Mutating a nanobody against a TRASH domain-containing protein

The surface covered by the nanobody on this TRASH domain-containing protein from Sulfodiicoccus acidiphilus had three parts: a glycine- and cysteine-rich loop near the N-terminus, an exposed strand edge, and a hydrophobic patch between them. All structures and binding outcomes here came from computation, and none was measured.

Target sequence: MVEGSGCALCGASWGNVWRDVEGTRLFFCCEVCAVGFTNFVERAKRDAGWSKVDRVRIVGDFRGRKGSVESGGERRVYFFTLNSDGSLRTFLRTE

Starting nanobody: QVQLQESGGGLVQPGGSLRLSCAASGTIYTYSFNGWYRQAPGKERELVASIYGELLEFYAESVEGRFTISRDNVKNTLYLQMNSLKPEDTAMYYCRDGHSGSWGQGTQVTVSS

Residues are numbered sequentially along each chain, not by an antibody scheme. In the starting model, the binder's CDR2 paired backbone to backbone with the target strand at V56 and I58. Binder L55 and L56 lay against the hydrophobic patch, while binder E57 and E64 formed salt bridges with target R57 and K66. The target's N-terminal loop met binder N34, Y52, F58 and R96. Each mutant was made from the running best, initially this design, and compared with it.

L56->I gave a large predicted loss. This CDR2 leucine had nestled among target A8, L26, F37, V56 and I58, and with isoleucine the binder had no reliable placement. The two are equally large and similarly hydrophobic, so shape was the likely problem: isoleucine branches right beside the backbone.

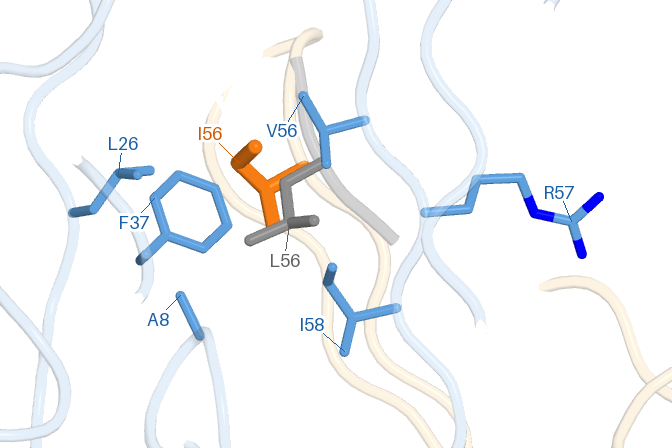
L56->I near target A8, L26, F37, V56 and I58, with the old side chain gray, the new one orange and target residues blue. Throughout, dashed lines are the polar contacts of just the one model drawn; the text goes by what most predictions agree on, which may be fewer bonds.

E57->T ranked far worse. The CDR2 glutamate had paired its backbone with target V56 and I58 and its charge with target R57, and the mutant's position was uncertain. Threonine can make the same backbone hydrogen bonds, which pointed to the loss of the long, acidic side chain.

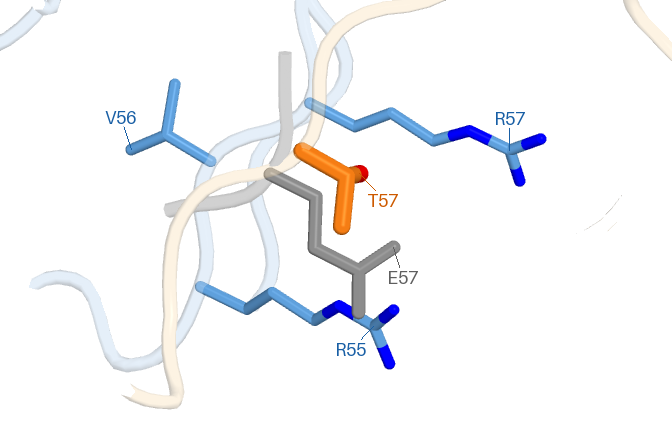
E57->T beside target R55, V56 and R57.

S32->D/N34->Y/F58->Y/G98->K left predicted binding about the same. In CDR1, neither D32 nor Y34 held a lasting contact, so the hydrogen bond from N34 to the target S5 backbone was gone. Y58 kept target I58 but left C10, and binder R96 lost its bond to target G4. In exchange, K98 in CDR3 reached target S5 and W18, and binder F33 settled against target S5 and G6. These changes may have offset one another, and the starting design remained the running best.

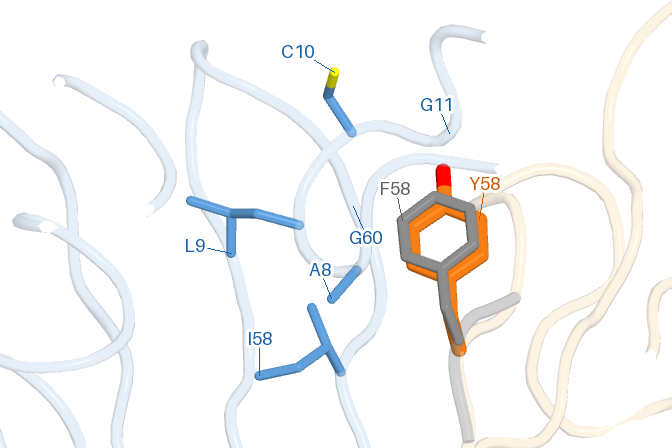
F58->Y with target A8 through G11, I58 and G60.

With N34->Q/L55->I/R96->Y/G98->N, predicted binding was much weaker, and no dependable complex emerged. The mutant gave up the arginine that had formed a salt bridge with target E3 and reshaped the leucine lying against target E22, T24, R55 and V56. Either could have mattered, as could the other two mutations.

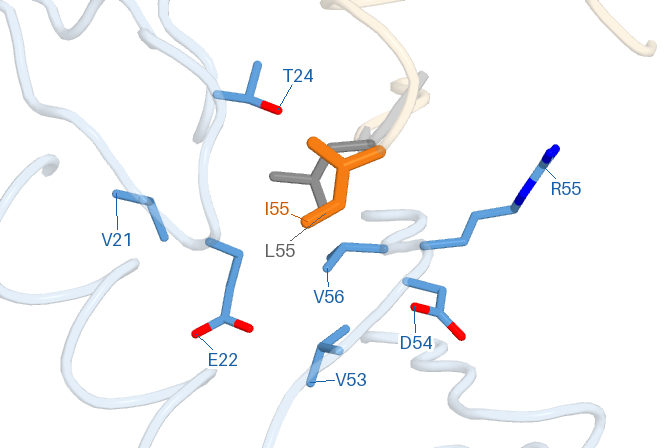
L55->I near target V21, E22, T24 and V53 through V56.

L55->G produced a large predicted loss by itself, leaving the binding geometry unresolved. Glycine removed the side chain that had covered target E22, T24, R55 and V56. It also added flexibility where the binder's backbone had bonded to target V56, so both packing and strand pairing may have suffered.

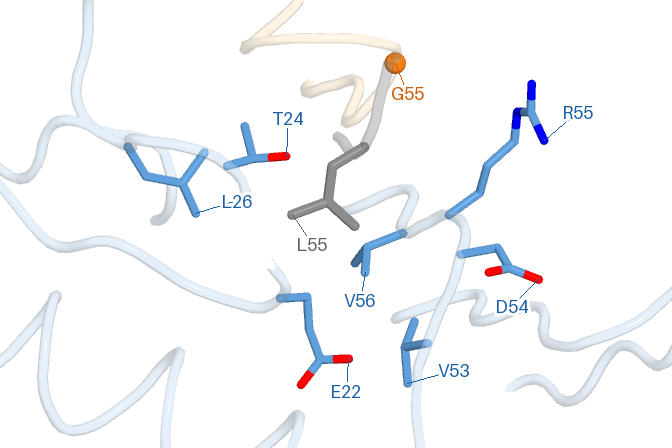
L55->G laid onto the earlier pose, near target E22, T24, L26 and V56.

Y52->I/E54->F/L55->Y/Y59->W ranked far below the running best. All four lay in CDR2, where Y52 had hydrogen-bonded to the backbone of target G6 and C7, E54 had only grazed the target, and Y59 had leaned on target R57. The model could not place the mutant with confidence. Larger rings at 54, 55 and 59 may have crowded the strand edge, but no one cause was isolated.

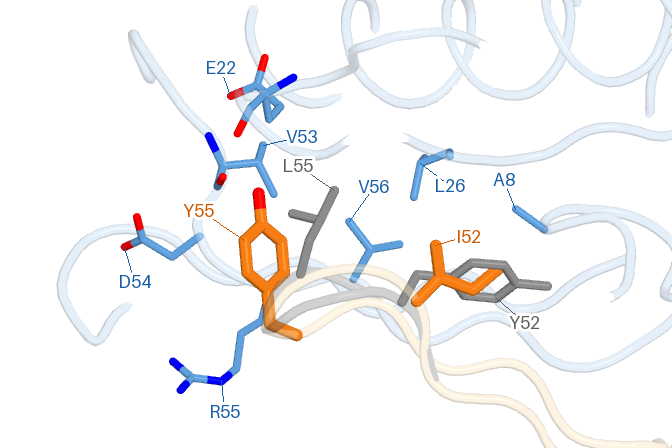
L55->Y and Y52->I laid onto the earlier pose, near target A8, E22, L26 and V56.

Predicted binding fell steeply for N34->S/Y52->L/L56->Y/Y59->V, which had no well-defined docking position. Leucine at 52 could not offer the tyrosine's hydroxyl to the target loop, while tyrosine at 56 brought a bulky ring and a polar tip to the patch around target L26 and F37. The latter was a plausible culprit, given the sensitivity already seen at 56.

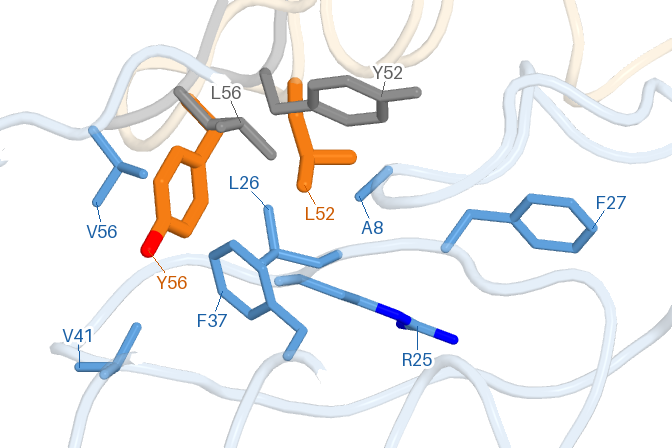
L56->Y and Y52->L laid onto the earlier pose, near target A8, L26, F37 and V56.

Y31->V/N34->I/Y52->I/E57->V also came out as a large predicted loss, without a trustworthy pose. It replaced the ring resting on target W18 and both residues bonded to the backbone of target S5 through C7. Valine at 57 also removed the charge facing target R57, as threonine had, which might have been enough alone.

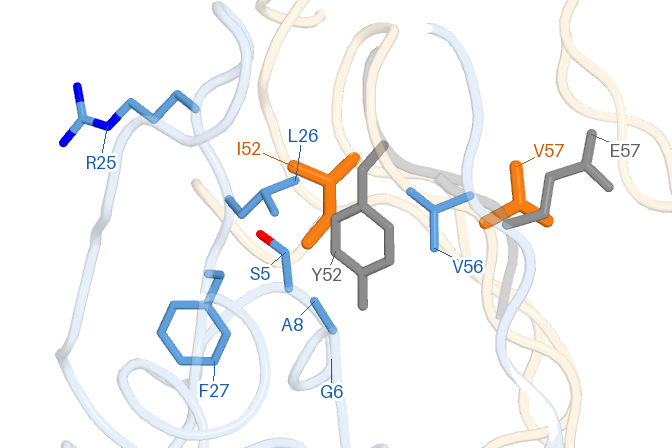
Y52->I and E57->V laid onto the earlier pose, near target S5, G6, A8, L26 and V56.

E57->Y made predicted binding far weaker, and the binder found no settled position. Tyrosine suits strands and can stack against arginine, but it cannot form the salt bridge with target R57. Since a small and a large neutral residue had both fared badly, charge seemed the likelier requirement.

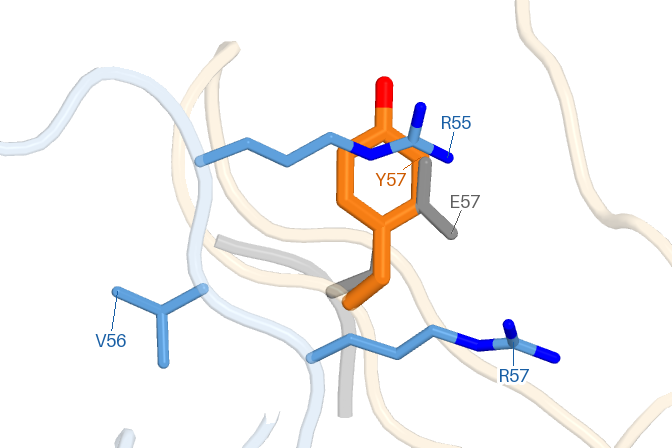
E57->Y beside target R55, V56 and R57.

L55->I, on its own, ranked much worse. The leucine's contacts around target E22, T24 and V56 gave way to an uncertain complex. Together with the glycine result, this suggested that position 55 needed leucine's particular shape and reach. This mutation could also have accounted for the loss in the earlier combination that contained it.

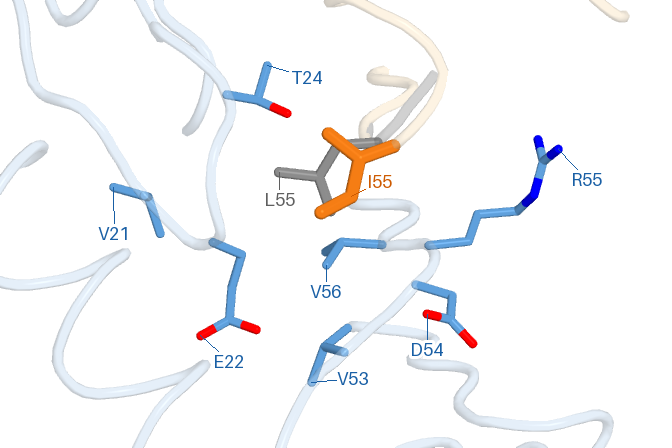
L55->I next to target V21, E22, T24, R55 and V56.

F58->W brought a predicted gain. The CDR2 phenylalanine had touched target C10 and I58. Tryptophan kept both, spread over target L9 and G11, and hydrogen-bonded to the L9 backbone, so its broader ring and NH donor probably suited the exposed loop. Binder N34, G35 and Y37 also gained contacts with target S5, though binder R96 lost its bond to target G4. This mutant became the running best.

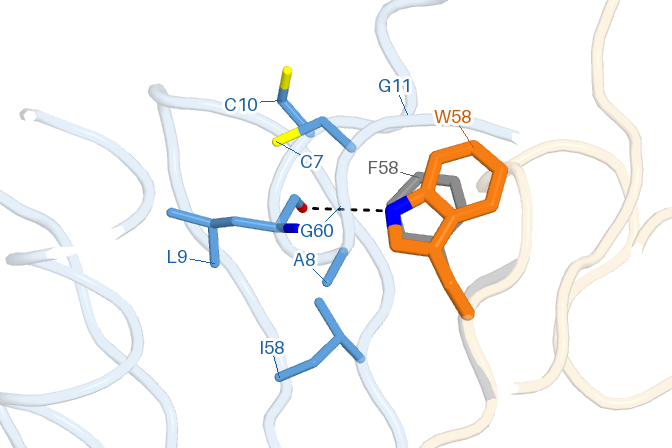
F58->W with target C7 through G11, I58 and G60.

L56->F/E57->A/W58->V/Y59->T led to a large predicted loss and could not be docked convincingly. It altered consecutive residues along the target strand, removing the salt bridge to target R57 and the tryptophan's hold on target L9 through G11. Threonine at 59 could in principle still pair its backbone with target I58, but the individual effects were inseparable.

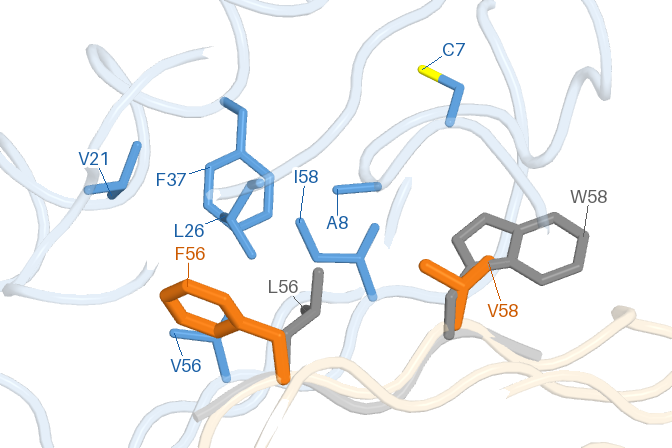
L56->F and W58->V near target C7, A8, L26, F37, V56 and I58.

For N34->M/G35->H/Y52->H/E57->R, the ranking dropped sharply and the pose was indeterminate. Arginine at 57 set a positive charge opposite target R57, probably replacing attraction with repulsion. The two CDR1 mutations also changed residues that had been hydrogen-bonded to target S5.

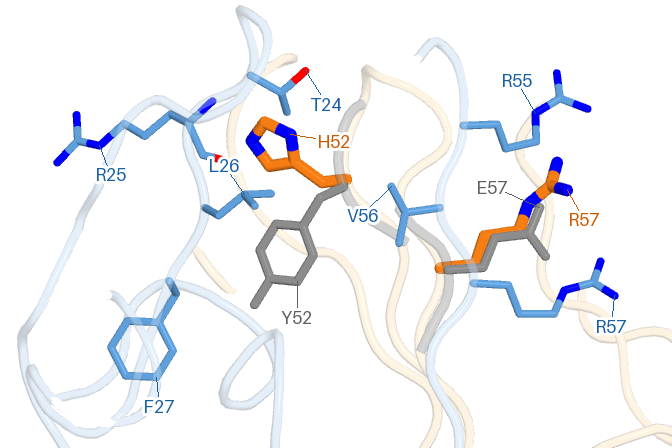
Y52->H and E57->R laid onto the earlier pose, near target T24, L26, F27 and R57.

G35->Y/G53->P/L55->I/Y59->K was predicted to bind much more weakly, with no credible arrangement of the two chains. It put a large ring where glycine had approached target S5 and a rigid proline into CDR2 near target T24. It also carried isoleucine at 55, already costly alone, so it said little about the other positions.

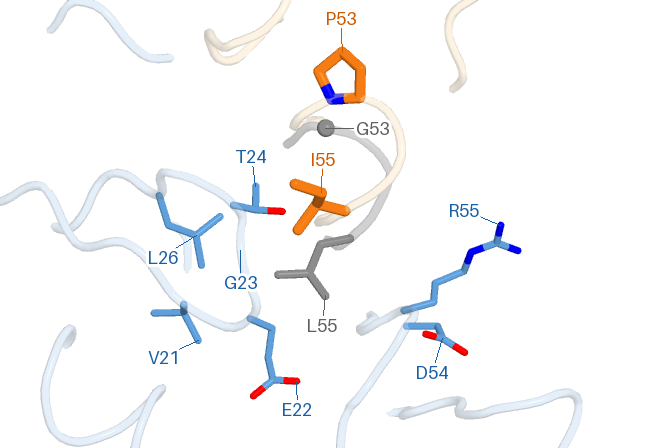
L55->I and G53->P laid onto the earlier pose, near target V21 through T24, L26 and R55.

G101->N made no real difference to the ranking. The CDR3 glycine had no persistent contact, and asparagine only brushed target E3 and G4. Elsewhere, binder F33 and R96 gained packing along target G4 through G6, while binder Y31 left target W18 and binder N34 lost its bonds to target S5. Contacts at this edge appeared interchangeable, and the mutation was not kept.

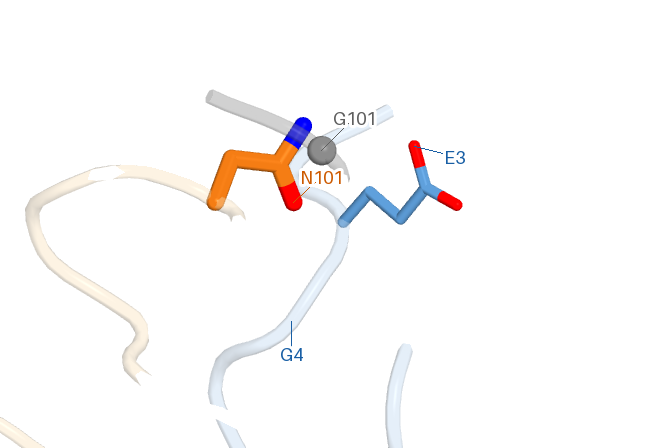
G101->N beside target E3 and G4.

S32->H/Y52->W/L55->Q/Y59->W ranked far worse, and its placement was doubtful. Tryptophan enlarged the residue lying on target A8, L26 and F27, while glutamine put a polar amide where leucine had met target L26 and V56. Both were possible liabilities, though neither was tested alone.

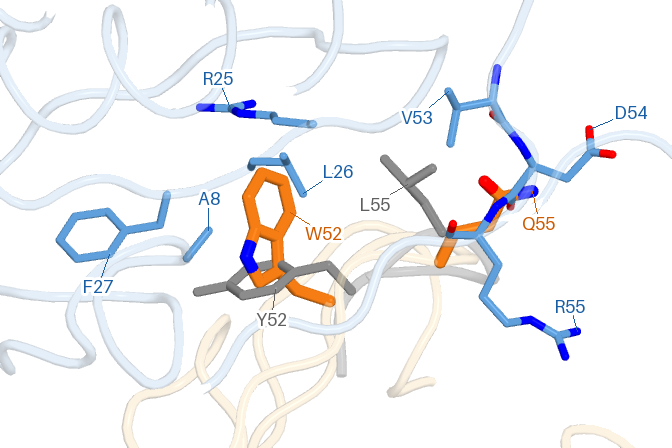
Y52->W and L55->Q laid onto the earlier pose, near target A8, L26, F27 and R55.

L56->F weakened predicted binding. The complex stayed defined, with the ring keeping target L26, F37 and V56, leaving A8, and extending toward V21, E22 and T24. Binder L55 lost target T24 and picked up D54, and binder G35 and S50 let go of target S5. The patch seemed to admit the ring only by displacing its neighbours, so leucine stayed.

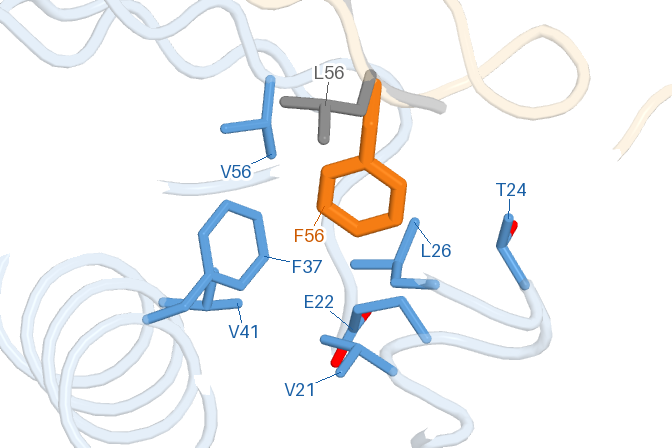
L56->F among target V21, E22, T24, L26, F37 and V56.

Y31->S/N34->L/Y52->T/W58->N gave a large predicted gain, and the pose shifted. S31 left target W18 and only skimmed R25, and L34 made no regular contact. T52 kept the packing on target A8 and L26 without the tyrosine's bond to G6. N58 still touched target I58, but bonded to the backbone of A8 instead of L9. Binder G35, Y37 and L47 released target S5, while binder F33 came to lie on target G6, C7 and G11. Smaller side chains at 52 and 58 may have let the binder seat differently against the loop, but no single mutation could be credited. All four were carried into the new running best.

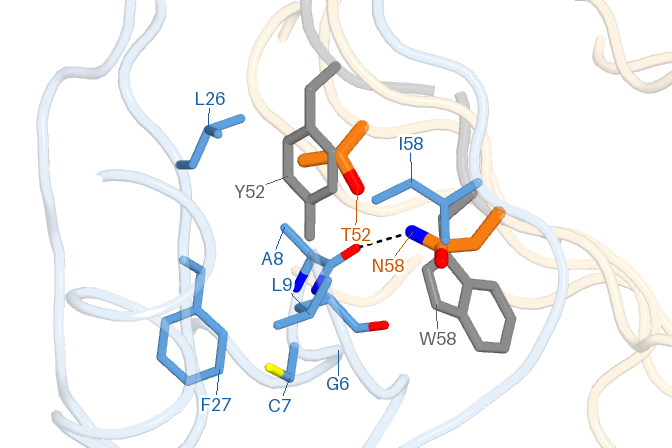
Y52->T and W58->N with target G6 through L9, L26, F27 and I58.

T52->M/L55->I/N58->D/G101->S suffered a large predicted loss and took a different pose. M52 moved from target A8 and L26 to K66 and F79, and I55 left the patch and strand for target R63. D58 formed a salt bridge with target K66 but sat near the like charge of target E95, while S101 held no contact. Isoleucine at 55 was again a suspect, and aspartate lacks the amide donor that probably bonded to target A8.

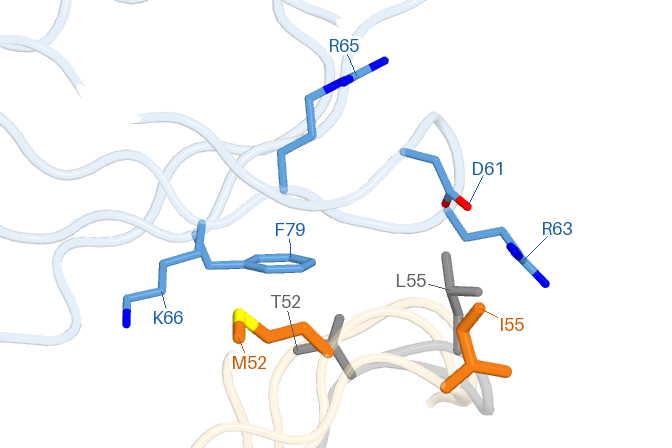
L55->I and T52->M, with the old binder laid onto the new pose, near target D61, R63, R65, K66 and F79.

The best design overall differed from the start by Y31->S/N34->L/Y52->T/F58->N. It ranked far better than the start, and its interface was predicted with confidence.

Final nanobody: QVQLQESGGGLVQPGGSLRLSCAASGTIYTSSFLGWYRQAPGKERELVASITGELLENYAESVEGRFTISRDNVKNTLYLQMNSLKPEDTAMYYCRDGHSGSWGQGTQVTVSS

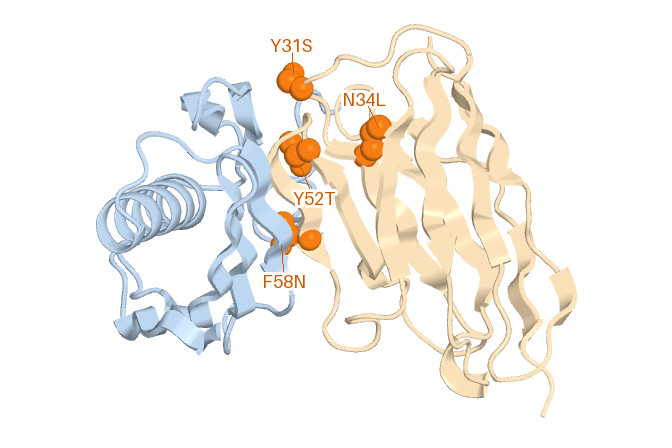
The whole final complex, with the target pale blue, the binder pale orange and the side chains that differ from the start as orange spheres.

For this target, the predictions favored a CDR2 strand whose backbone at 55, 57 and 59 paired with target V56, I58 and G60. They favored leucine at binder 55 and 56 to cover the patch around target V21, T24, F37 and V56, and glutamate at 57 opposite target R57. Binder Y59 and E64 rested on target V59, with E64 also bridging to target K66, though neither was tested alone.

The target's N-terminal loop allowed more variety. Both predicted gains involved a residue at binder 58 that touched target I58 and hydrogen-bonded to the loop backbone. The best combination used asparagine there, a compact threonine at 52 over target A8 and L26, F33 against the loop, and R96 and G98 bonded to target S5. The predictions argued against isoleucine at 55 or 56, glycine at 55, an aromatic ring at 56, and giving up the negative charge at 57.